# Fitting a helical minibinder to a DUF6171 family protein

How do you cover a greasy patch that has charges all around it? This site, on a DUF6171 family protein from Eubacteriales, mixes aromatic, aliphatic and cysteine side chains with an acidic stretch and a cluster of basic residues. A binder has to bury the nonpolar surface without stripping water from polar groups and leaving them unpaired.

The target sequence: MKYICKRCMVFQEDEAELLPKIQSYIDTLDNSIKVHETIYQERLQHCENCSDLINGICKHCGCFVLVRAIKRKLHCPHPKLPKW

The starting minibinder, 94 residues long: DEELAEEFIEAIFDFILIMFLFFQNAKDPAKAKKLLKKFKEIVNSLFDNLENAAKNLSEEELRDFLEDLKYLKKSFKPEYKKLLKKFKKKEKKQ

All structures and verdicts here come from computed predictions of the interface, not from measurements. Each variant is built on and compared with the best design so far, which I call the reference.

## Ala11→Asp

Ala11→Asp is predicted to make a better binder. The alanine, on binder helix 1, only grazes target Cys63, whereas aspartate rests against it and forms a salt bridge with target Arg68. Nearby, binder Glu7 switches from target Lys73 to Arg68, and binder Glu10 picks up Lys73. The likely benefit is a better charge match with the basic cluster. This variant becomes the reference.

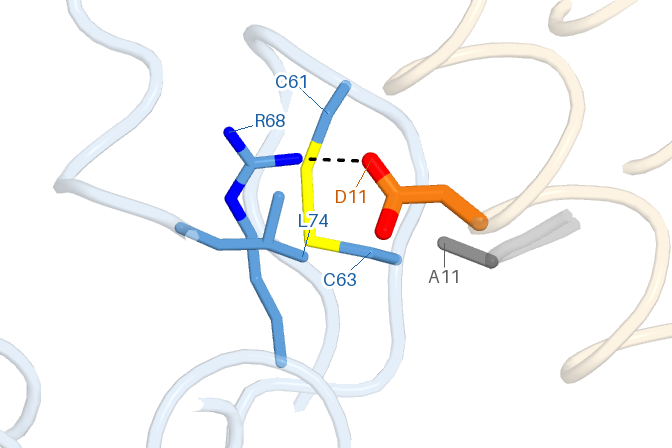
Ala11→Asp, with the old side chain in gray, the new one in orange, and target Cys61, Cys63, Arg68 and Leu74 in blue. Throughout, dashed lines are the polar contacts of just the one model drawn; a bond that most other predictions lack is treated as absent in the text.

## Leu35→Trp

With Leu35→Trp, engagement with the target is expected to fade. Leucine on binder helix 2 lies against target Phe11, and the tryptophan variant cannot be placed reliably. The indole may be too bulky for that space. Leucine stays.

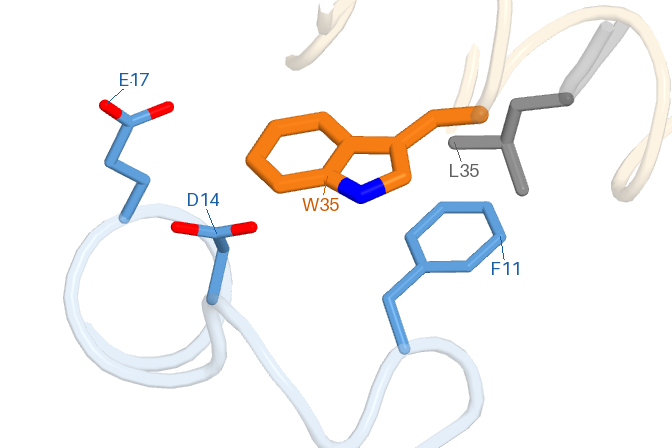
Leu35→Trp beside target Phe11, Asp14 and Glu17.

## Glu7→Gln/Phe15→Tyr

The short version for Glu7→Gln/Phe15→Tyr: worse predicted binding. In the reference, Glu7 pairs with target Arg68, and Phe15 sits against target Ile57 and Phe64. The variant gives no trustworthy complex. Removing the charge or pushing a hydroxyl into a nonpolar patch could each be costly, and neither substitution is kept.

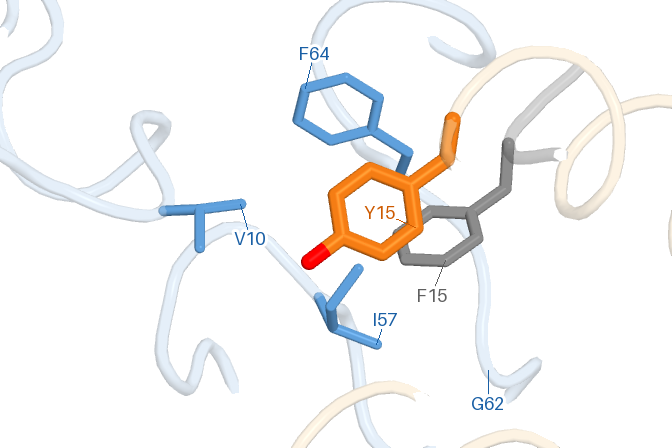
Phe15→Tyr with target Val10, Ile57, Gly62 and Phe64.

## Asp14→Ser/Lys31→Pro

Asp14→Ser/Lys31→Pro is predicted to be a far worse binder. Binder Asp14 hydrogen-bonds to target Tyr25, touches Val67 and forms a salt bridge with Lys71, while binder Lys31 only brushes the target's own Asp14. Serine gives up the charge, and proline may disrupt helix 2. With no dependable model of the pair, the blame stays undivided and the reference stands.

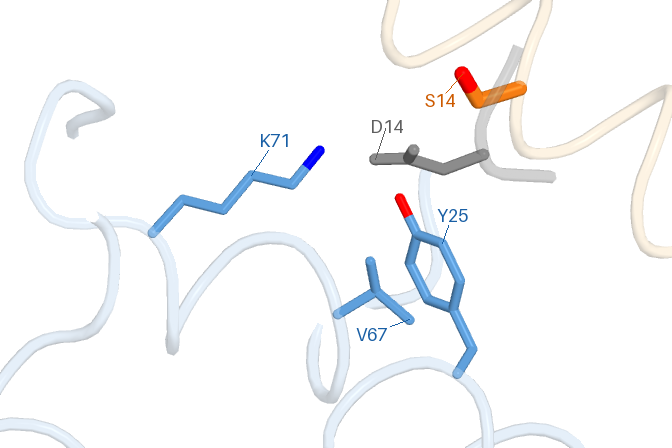
Binder Asp14→Ser near target Tyr25, Val67 and Lys71.

## Lys31→Arg/Leu35→Phe

The Lys31→Arg/Leu35→Phe variant is expected to loosen its hold on the target. No convincing bound arrangement emerges to show what replaces the leucine's contact with target Phe11. The result echoes tryptophan and suggests that aromatics fit poorly at binder position 35, although Arg31 could contribute. Both substitutions are dropped.

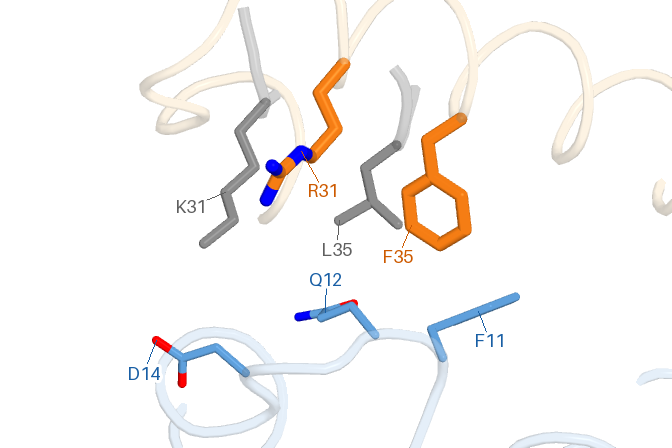
Lys31→Arg/Leu35→Phe with target Phe11, Gln12 and Asp14.

## Leu21→Ile/Leu35→Lys

For Leu21→Ile/Leu35→Lys, the short answer is better predicted binding. Lys35 still lies against target Phe11 and adds salt bridges to target Glu13 and Asp14. Lysine plausibly suits this boundary because it has a hydrocarbon stem and a charged tip. Ile21 on helix 1 also meets target Lys21 more fully than leucine does, so either substitution could be responsible. Both carry forward.

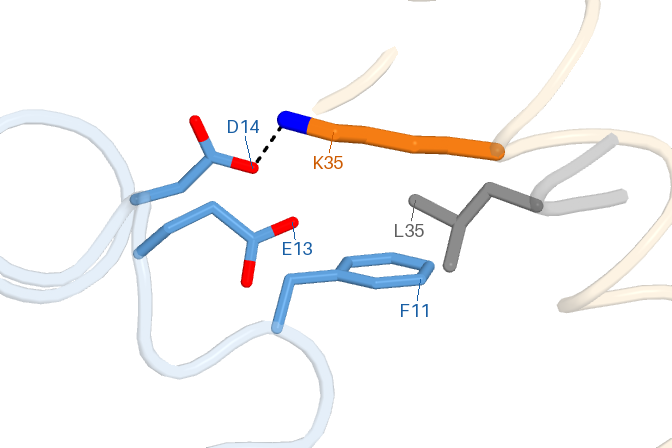
Leu35→Lys beside target Phe11, Glu13 and Asp14.

## Glu7→Asp/Leu46→Arg

Glu7→Asp/Leu46→Arg is expected to give a better binder. Leu46 on helix 2 touches target Ile57 and Gly62; arginine lets go of Ile57 but hydrogen-bonds to the Gly62 backbone. The shorter Asp7 keeps target Leu74 and loses the bridge to Arg68, while binder Glu10 regains a bridge to target Lys73 that was lost in the previous step. Satisfying loop backbone may help, though that effect is not isolated. This is the new reference.

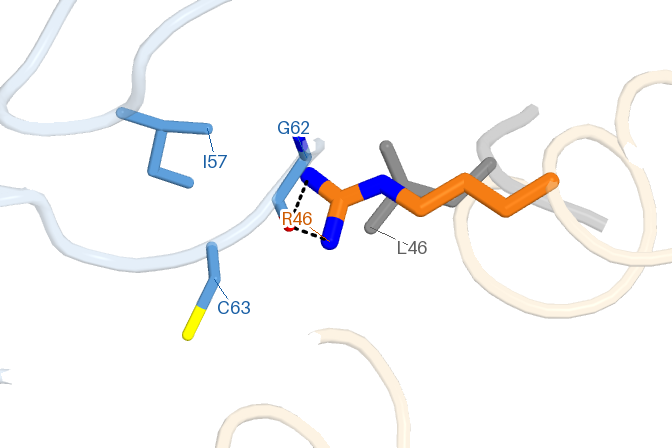
Leu46→Arg with target Ile57, Gly62 and Cys63.

## Leu17→Met/Ile21→Ala/Phe22→Tyr

Modelled engagement strengthens with Leu17→Met/Ile21→Ala/Phe22→Tyr, all on helix 1. Met17 keeps the contact with target Tyr25, and Tyr22 stays against target Glu17 and Leu18 while leaving target Asp14. Ala21 largely withdraws from target Lys21, which binder Ile18 now reaches. Binder Lys35 loses its bridge to target Asp14. These contacts do not readily explain the gain, but all three substitutions are adopted.

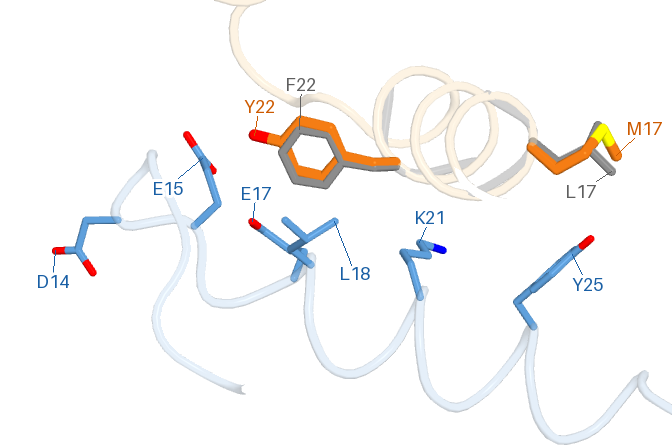
Leu17→Met/Phe22→Tyr with target Asp14, Glu15, Glu17, Leu18, Lys21 and Tyr25.

## Phe8→Leu/Ala21→Leu/Lys38→Leu

In brief, Phe8→Leu/Ala21→Leu/Lys38→Leu is predicted to bind worse. Leu8 on helix 1 still touches target Cys61, and Leu38 on helix 2 hardly reaches target Phe11. Leu21 contacts target Lys21 as binder Ile18 loses it. Binder Tyr22 and Lys35 even gain polar contacts with target Asp14, so the cause is unclear; losing the broad phenyl ring is one possibility. The reference is unchanged.

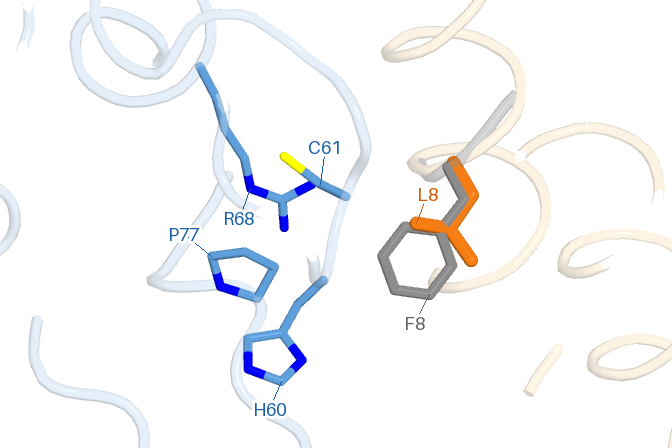
Phe8→Leu near target His60, Cys61, Arg68 and Pro77.

## Phe15→Arg/Ile18→Val

Phe15→Arg/Ile18→Val is predicted to be a better binder. Arginine preserves phenylalanine's contacts with target Ile57 and Phe64 and adds a hydrogen bond to the target Gly62 backbone, so it appears to serve both the nonpolar patch and the loop beside it. Val18 gives up target Lys21 but keeps Ile22, Tyr25 and Phe64. Salt bridges also form from binder Glu3 to target Arg68 and from binder Lys35 to target Asp14. The pair shares the credit and enters the reference.

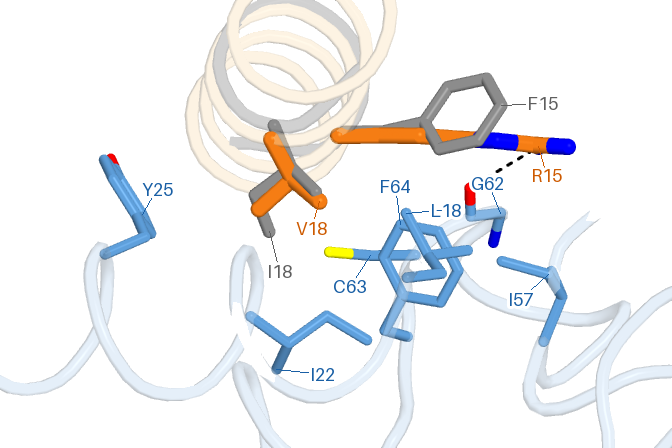
Phe15→Arg/Ile18→Val with target Leu18, Ile22, Tyr25, Ile57, Gly62, Cys63 and Phe64.

## Ala21→Asp/Asn25→Asp

The Ala21→Asp/Asn25→Asp variant's computed engagement remains steady. Both new aspartates on helix 1 form salt bridges with target Lys21, which the alanine only skims and the asparagine leans on. Ion pairs at a protein surface often barely repay the cost of shedding water, which may be the case here. Neither is retained.

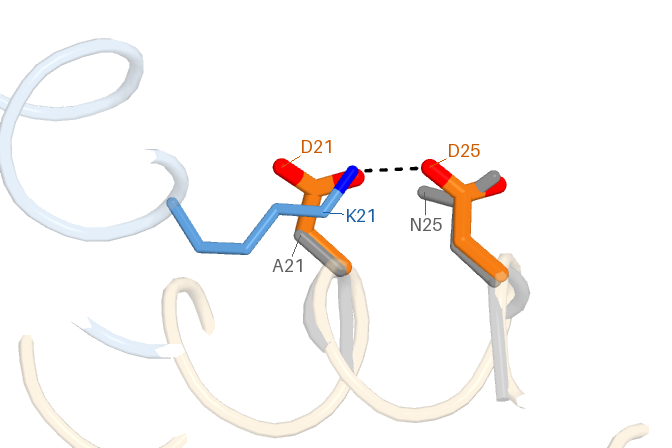
Ala21→Asp/Asn25→Asp around target Lys21.

## Asp7→Trp/Met17→Phe

The upshot for Asp7→Trp/Met17→Phe: worse expected binding. Trp7 leaves target Leu74 for His60, touching it and hydrogen-bonding to its backbone, while Phe17 stays on target Tyr25. The bridges from binder Glu3 to target Arg68 and binder Glu10 to target Lys73 disappear. Those losses may outweigh the new contact, and the variant is set aside.

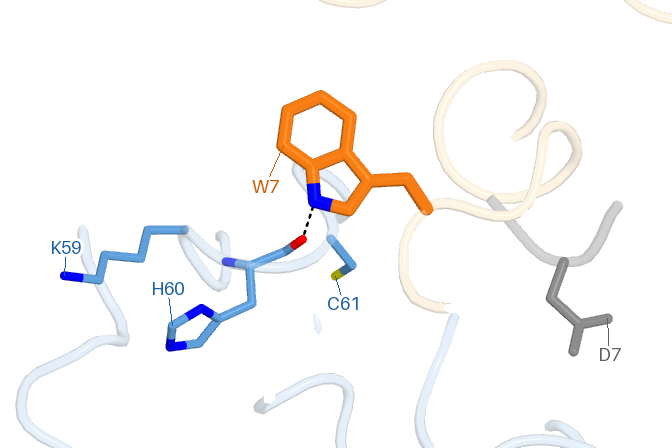
Asp7→Trp near target Lys59, His60 and Cys61, with the old binder laid onto the new pose.

## Arg15→Tyr/Lys37→Glu

Arg15→Tyr/Lys37→Glu is predicted to make a worse binder. Tyrosine covers target Ile57, Cys63 and Phe64 but lacks arginine's hydrogen bond to target Gly62. Position 37 on helix 2 has no consistent target contact in either form. That points toward the missing bond, though the charge reversal could act at a distance. The reference holds.

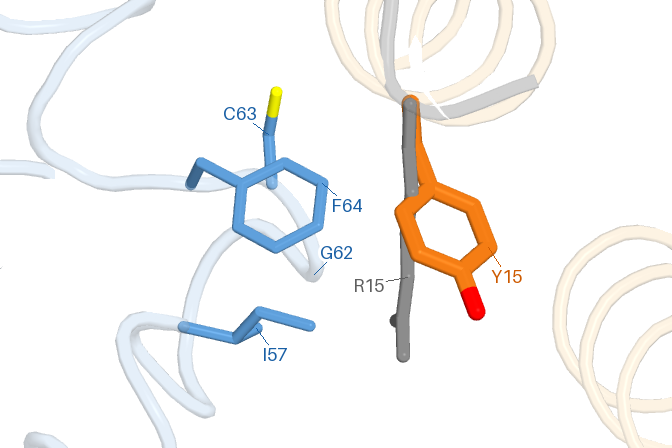
Arg15→Tyr with target Ile57, Gly62, Cys63 and Phe64.

## Arg15→Ser/Lys31→Gln

With Arg15→Ser/Lys31→Gln, predicted engagement falls sharply. Serine touches target Phe64 and hydrogen-bonds to its backbone, but no longer reaches Ile57 or Gly62. Binder Glu10 loses its bridges to target Lys71 and Lys73, which pair with binder Asp11 and Asp7 instead. Gln31 forfeits only a marginal contact with target Asp14, so I suspect the lost bulk at position 15. Neither substitution is kept.

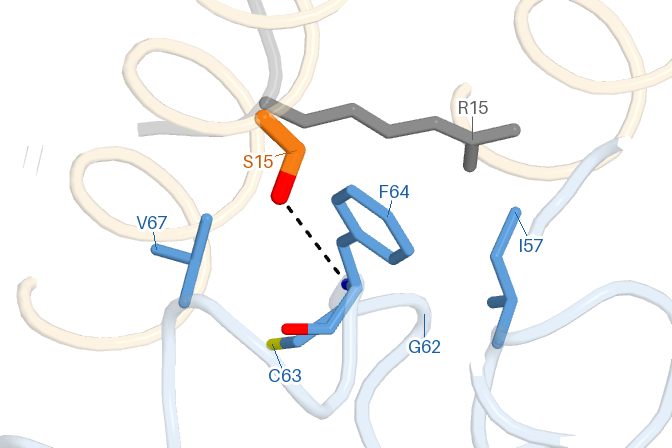
Arg15→Ser with target Ile57, Gly62, Cys63, Phe64 and Val67.

## Asp7→Glu/Phe13→His

The short version for Asp7→Glu/Phe13→His: essentially no change in predicted binding. Glu7 keeps target Leu74 and recovers the bridge to target Arg68, but binder Glu3 loses its own, which looks like an even trade. His13 on helix 1 gives up just a glancing contact with target Tyr25. The reference stays as it is.

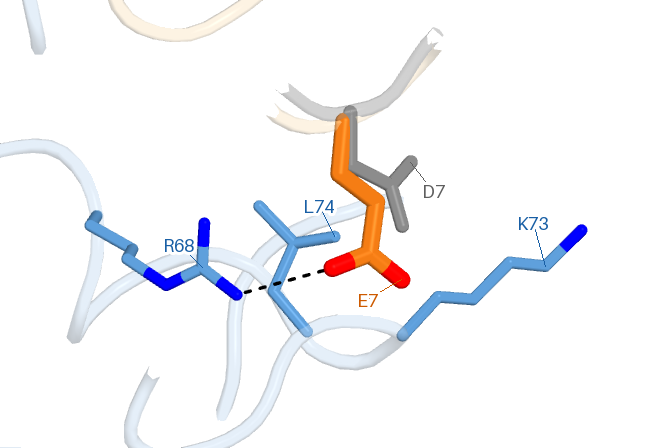
Asp7→Glu beside target Arg68, Lys73 and Leu74.

## Val18→Glu/Asn25→Tyr

Val18→Glu/Asn25→Tyr is expected to be a far worse binder. Val18 nestles among target Ile22, Tyr25 and Phe64, and binder Asn25 touches target Lys21. The variant has no credible docked structure. Burying a carboxylate in that hydrophobic cluster is the likeliest problem, although the new tyrosine cannot be cleared. Both are rejected.

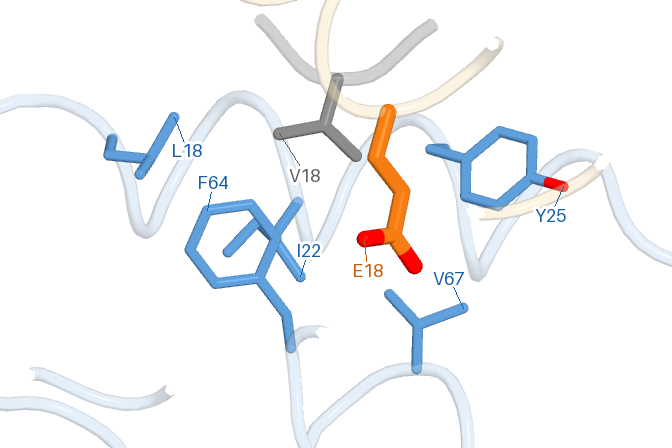
Val18→Glu among target Leu18, Ile22, Tyr25, Phe64 and Val67.

## Lys35→Arg

Modelled engagement holds steady with Lys35→Arg. Lysine forms a salt bridge with target Asp14, whereas arginine scarcely reaches it, and binder Tyr22 regains contact with target Glu17. That particular bridge therefore seems dispensable. Lysine remains.

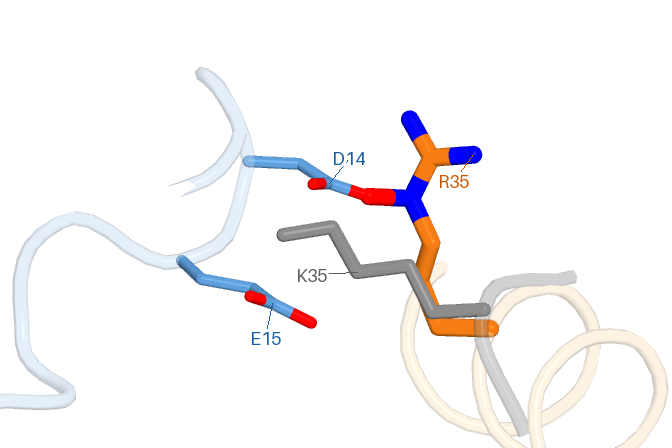
Lys35→Arg near target Asp14 and Glu15.

## The final design and what the target wants

The best design overall is the reference established by Phe15→Arg/Ile18→Val: DEELAEDFIEDIFDRIMVMFAYFQNAKDPAKAKKKLKKFKEIVNSRFDNLENAAKNLSEEELRDFLEDLKYLKKSFKPEYKKLLKKFKKKEKKQ

Relative to the start it carries Glu7→Asp/Ala11→Asp/Phe15→Arg/Leu17→Met/Ile18→Val/Leu21→Ala/Phe22→Tyr/Leu35→Lys/Leu46→Arg. It is predicted to bind far better, with a confidently modelled interface.

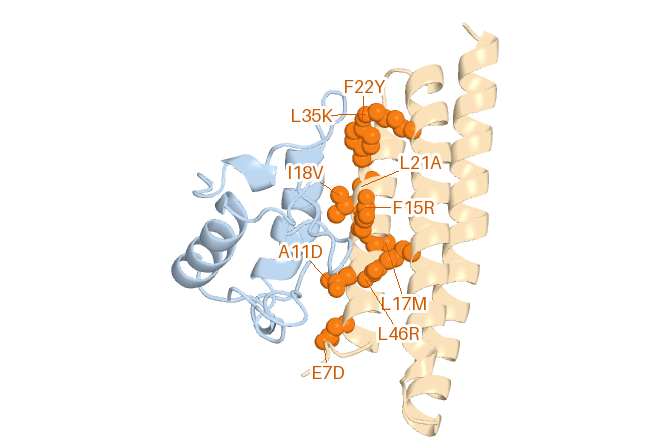
The final complex, with the target in pale blue, the binder in pale orange, and side chains that differ from the start as orange spheres.

The predictions favor an interface carried by helix 1, with acids facing the target's basic cluster. Binder Asp11, the only gain shown by a lone substitution, pairs with target Arg68, as does binder Glu3. Binder Glu10 meets target Lys71 and Lys73, and binder Asp14 meets target Lys71 and Tyr25.

They also favor nonpolar coverage: binder Phe8 on target Cys61, binder Met17, Val18 and Met19 across target Leu18, Ile22, Tyr25 and Phe64, and the ring of binder Tyr22 on target Leu18. Long hydrogen-bond donors suit the neighboring loop, where in the final model binder Arg15 and Arg46 reach the backbones of target Gly62 and Cys61, respectively. At binder position 35, facing the acidic stretch, lysine and arginine do about equally well.

The predictions argue against aromatics at binder position 35 and, with less certainty because the substitutions came in pairs, against serine or tyrosine at 15, an acid at 18, tryptophan at 7, and serine at 14 or proline at 31. Extra salt bridges to target Lys21 bring no predicted gain.